A nanobody against a PilZ domain-containing protein

Our target was a PilZ domain-containing protein from Microbacteriaceae, possibly a single domain of it: MTTTRPDEIRPDKATPTEPLAYPVPFLFDRSAPPRYRLRNASLETLTGIRFSLLGAGSMPVQAPITLGPGETAEIRIHGNDLARSTVLVVRWHRDNGDEYLWRASF

Our starting binder was this nanobody: EVKLVESGGGLVQPGGSLRLSCAASGFTVSIYFMGWYRQTPGKQRDLVADIELGGTILYGDSVKGRFTISRDNTKNTVYLQMNSLKPEDTAVYYCAALVFSDSRKLYWGQGTQVTVSS

The site lay mainly on the target's strands, where hydrophobic L54, V89 and L101 sat among charged R91, D98, E99 and R103. The nanobody met it with framework residues and all three binding loops, CDR1, CDR2 and CDR3. Numbering runs sequentially along each chain, without an antibody scheme.

All structures here were modeled, and every statement about binding is a prediction from those models, not a measurement. Each step mutated the best design so far, which I'll call the template, and was compared with it.

We began in CDR1. With F33V, the binder was expected to bind less tightly. Its F33 had rested against the target's L101 and R103, and valine offers less surface for that job. The variant could not be placed reliably on the target, though, so that explanation is only an inference.

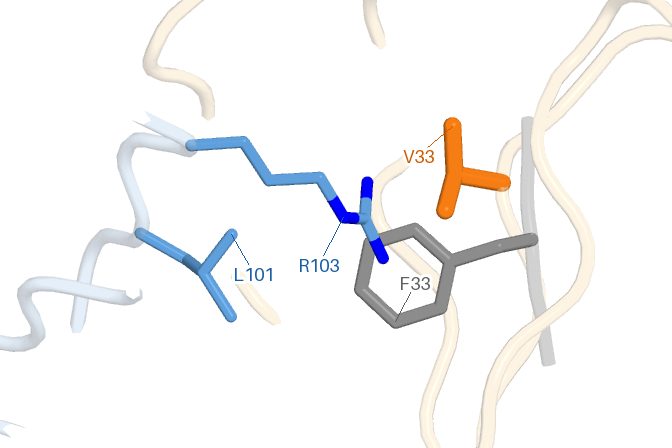
F33V beside target L101 and R103, with the old side chain gray, the new one orange and target residues blue. Dashes in these pictures mark polar contacts in a single prediction; the description keeps to bonds found in a majority of the models.

Our calculations indicated that F33I disfavored complex formation with the target. Again the binding geometry was uncertain. Isoleucine is larger than valine and also hydrophobic, so this template may have benefited from the reach or flat face of the ring.

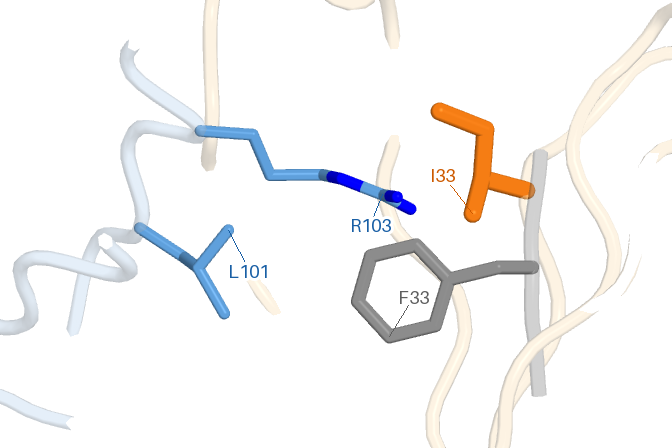
F33I beside target L101 and R103.

For the variant combining F33R with K105N in CDR3, predicted binding was worse. The binder's K105 had lain against target Y100 and formed a salt bridge with target D98. Asparagine lacks that charge, while arginine at binder position 33 could repel target R103. Either might have hurt, but there was no dependable model to check.

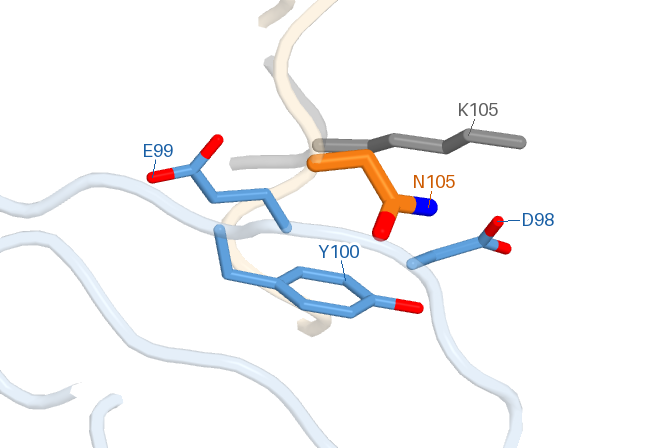
K105N, laid onto the earlier design's pose, with target D98, E99 and Y100.

As for S103T with L106I, both in CDR3, binding was predicted to suffer. The binder's S103 had only grazed the target, whereas its L106 had nestled among target R91, E99 and L101, making a backbone hydrogen bond to E99. Both replacements branch close to the backbone and might have crowded the loop, although the variant's placement remained unresolved.

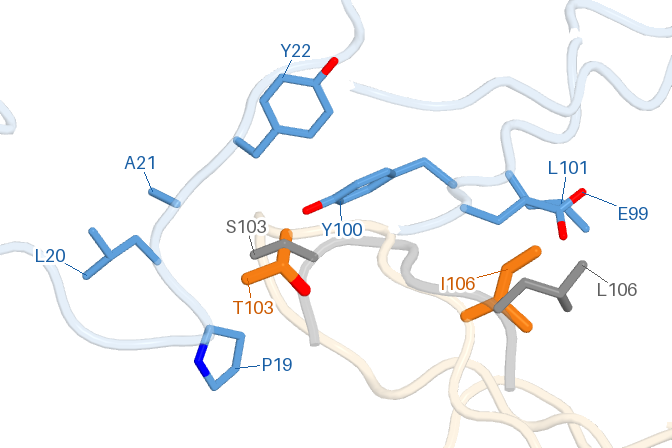
L106I and S103T with target P19 to Y22 and E99 to L101.

With Y32W in CDR1 and R104M in CDR3, the binder was expected to hold less tightly. Its Y32 had made no lasting contact, while its R104 had touched target V24 and paired backbones with target L101. No trustworthy arrangement emerged, and the two effects could not be separated.

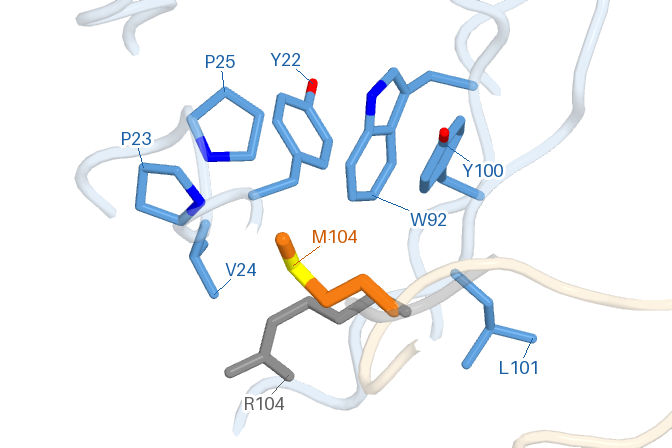
R104M near target Y22, V24, W92 and L101.

Our calculations indicated that F100D, in CDR3, strongly favored complex formation. The phenylalanine had lacked a steady partner, and the aspartate only brushed target P19. Elsewhere, the binder's R104 gained a hydrogen bond to the backbone of target Y22, while its Q44 stopped pressing against target R50. Perhaps trading an unengaged greasy ring for a small charged group helped the loop settle. This variant became the template.

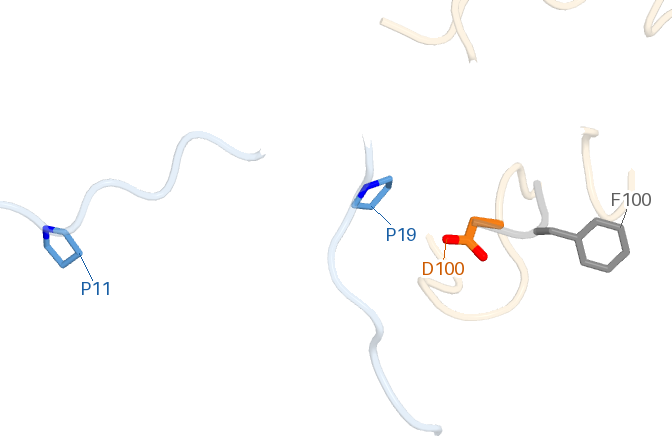
F100D with target P11 and P19.

For the variant with M34V in CDR1 and Y59F in CDR2, predicted binding was far better. Binder position 34 had no persistent contact before or after, and position 59 kept its backbone hydrogen bond to target G55 while shedding a hydroxyl. These contacts don't explain the gain, and neither mutation can claim it alone. Both were carried forward.

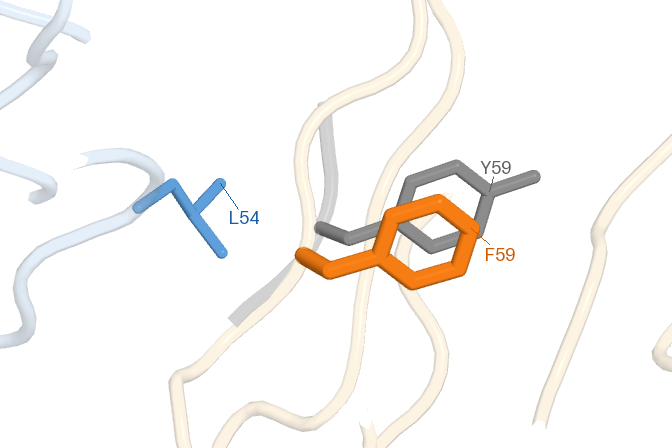
Y59F beside target L54.

When F33V was made on this template, modeled binding suffered. The binder's F33 had leaned on target R103, but valine found no steady partner. The backbone bond from binder F59 to target G55 also disappeared, as did the contact between binder D102 and target A21, suggesting that the effect spread beyond one side chain.

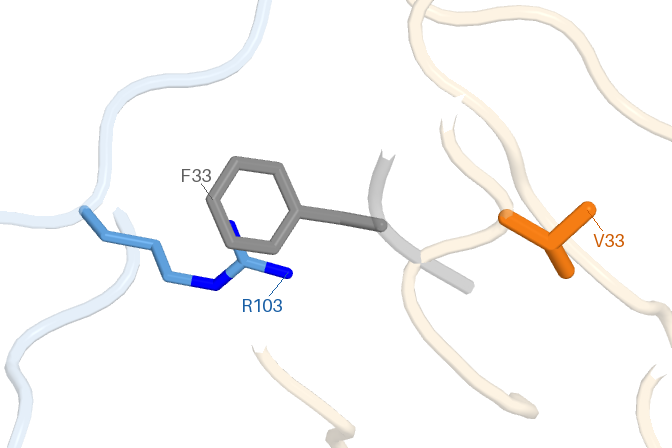
F33V beside target R103.

With F59Y and R104L, the binder was expected to bind far less tightly. Leucine kept the backbone pairing with target L101 and touched target Y22, V24, W92 and Y100, but lost the hydrogen bond to Y22. The restored tyrosine lost the backbone bond to target G55, and binder F33 left target R103. Added hydrophobic contact apparently did not make up for these losses.

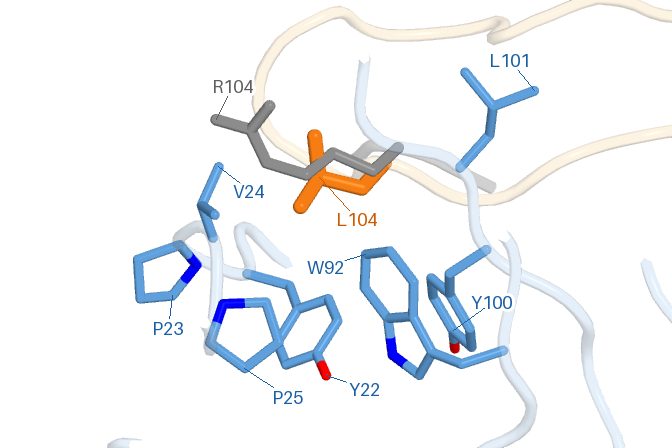
R104L among target Y22, V24, W92, Y100 and L101.

Our calculations indicated that S103L with R104K strongly disfavored the complex. Lysine preserved the hydrogen bonds to target Y22 and L101, but leucine gave up serine's contact with target P19. The whole binder shifted, and its F33, L47 and L58 parted from target R103, V89 and V87, respectively. Keeping the charge and hydrogen bonds at binder position 104 seemed insufficient in this pair.

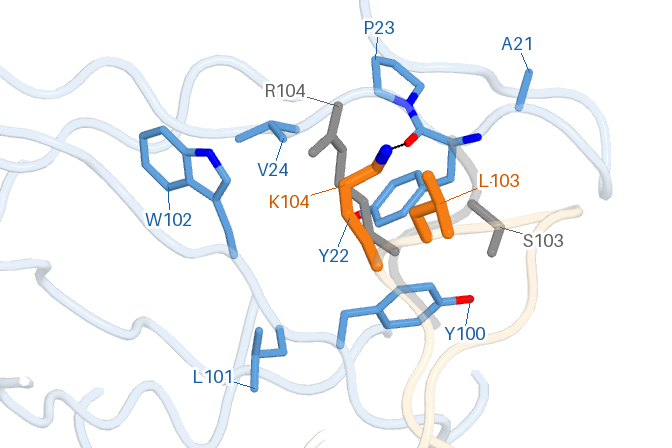
R104K and S103L with target A21 to V24 and Y100 to W102.

For the variant pairing F33V with I57T in CDR2, predicted binding was better, and it became the template. This time valine reached target R103, although binder position 57 had no steady contact as either residue. Recall that F33V alone had fared worse on the same template. That points to I57T as the difference, perhaps through an adjustment of the loops, but doesn't tell us how it would have fared alongside F33.

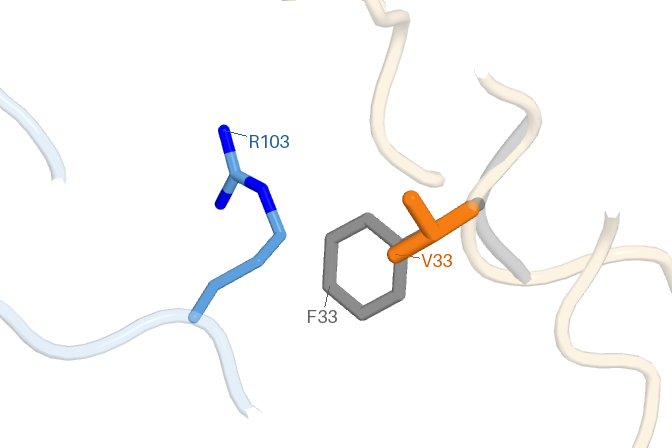
F33V beside target R103.

Turning to L58R in CDR2 with R104Y, binding was computed to suffer. The new arginine still lay against target L54 and V87, but brought a positive charge close to target R103. The tyrosine touched target V24 and W102 without bonding to Y22. Repulsion and a missing hydrogen bond were both plausible costs.

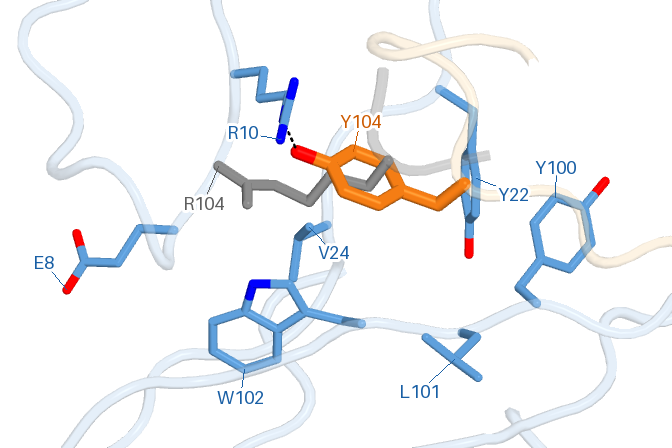
R104Y near target Y22, V24, L101 and W102.

With L58F alone, the binder was expected to bind much less tightly. Phenylalanine met the same target residues as leucine, L54 and V87, and binder Q44 even regained its packing against target R50. The contacts don't account for so large a drop, though a rigid ring may have fitted this patch poorly.

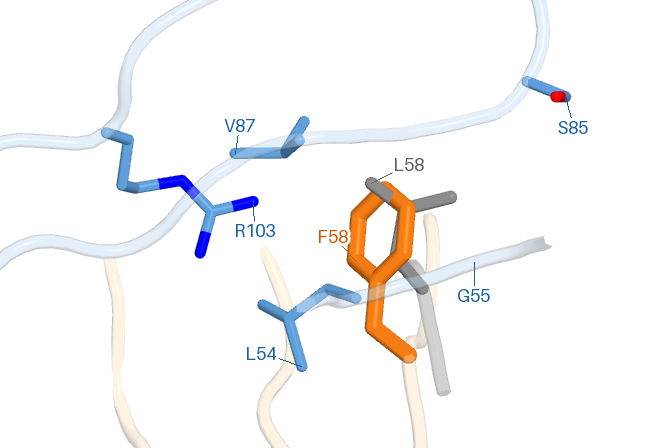
L58F with target L54, G55, S85, V87 and R103.

Our calculations indicated that L58I with R104Y strongly disfavored complex formation. Isoleucine changed the shape facing target L54 and V87, and tyrosine replaced the arginine that had bonded to target Y22. The modeling gave no reliable complex, so the new contacts were unknown.

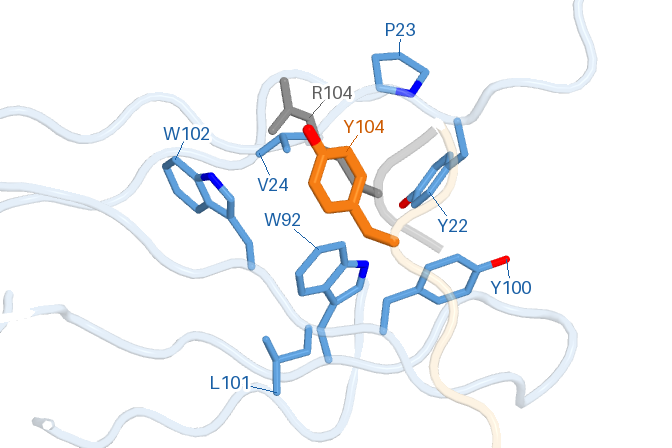
R104Y near target Y22, V24, W92 and Y100.

For the R104I variant, predicted binding was far worse. Here the mutation stood alone, so we can assign the loss to binder position 104. Its placement was uncertain, but a short, branched hydrocarbon could hardly reproduce arginine's reach along target V24 and its hydrogen bond to Y22.

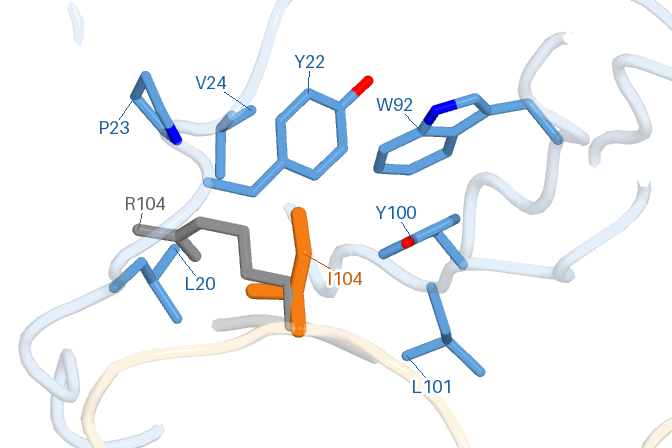
R104I near target L20, Y22, V24 and L101.

In the case of D50F in CDR2 with D102F in CDR3, binding was predicted to suffer. Binder F50 touched target L54, V89, L101 and R103, but the salt bridge to R103 was gone. Binder F102 kept the backbone bond to target Y22 and added contact with target P19. Elsewhere, binder R45 lost its backbone bond to target R91. Once more, extra hydrophobic surface seemed a poor trade for polar interactions.

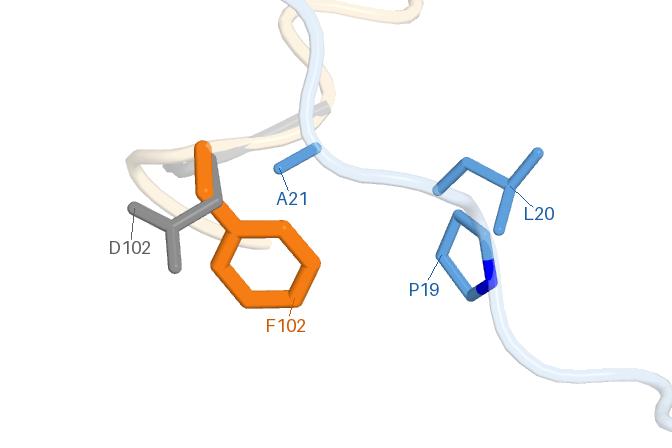
D102F with target P19, L20 and A21.

With R104F, the binder was expected to bind far less tightly. No convincing orientation was found for it. Phenylalanine has bulk but neither charge nor a side-chain hydrogen bond donor, which suggests that size alone could not stand in for arginine near target Y22 and V24.

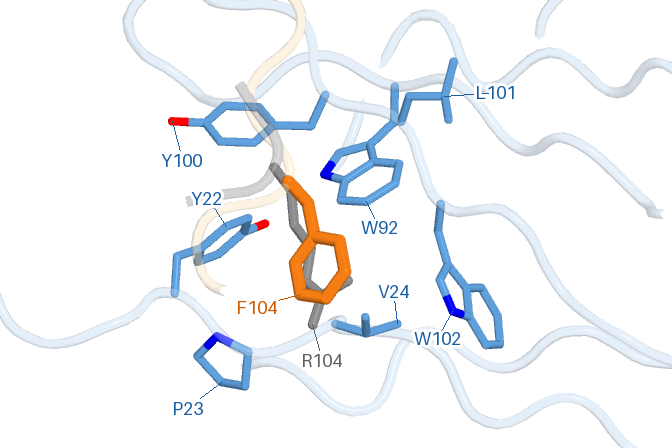
R104F near target Y22, V24, W92 and W102.

The highest-ranked design in the series carried F33V, M34V, I57T, Y59F and F100D. It had a confidently modeled interface and was predicted to bind far better than the start.

Here is its sequence: EVKLVESGGGLVQPGGSLRLSCAASGFTVSIYVVGWYRQTPGKQRDLVADIELGGTTLFGDSVKGRFTISRDNTKNTVYLQMNSLKPEDTAVYYCAALVDSDSRKLYWGQGTQVTVSS

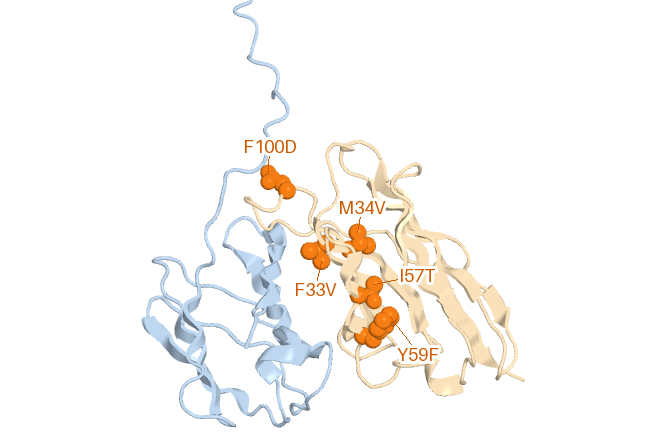
The whole final complex, with the target pale blue, the binder pale orange and side chains that differ from the start as orange spheres.

So what does this target want from a binder? The predictions favored a CDR3 that paired backbones with it, joining binder D102, R104 and L106 to target Y22, L101 and E99, respectively. Arginine was preferred at binder position 104: every variant replacing it ranked lower, although only isoleucine and phenylalanine were tested alone. The favored design also kept complementary charges, with binder K105 facing target D98 and binder D50 facing target R103.

Around those, the models favored leucine at binder position 58, against target L54 and V87, and retained leucine at 106. The framework contributed through Y37, Q44, R45, L47, K64 and W108, none of which was varied. Binder position 33 suited a hydrophobic side chain against target R103, either phenylalanine or, when accompanied by T57, valine. Positions with little or no side-chain contact mattered too, as the binder's D100 and its V34 and F59 pair showed.

The predictions argued against a ring at binder position 58 and, less directly, against placing positive charge near target R103 or giving up hydrogen bonds and salt bridges for more hydrophobic contact.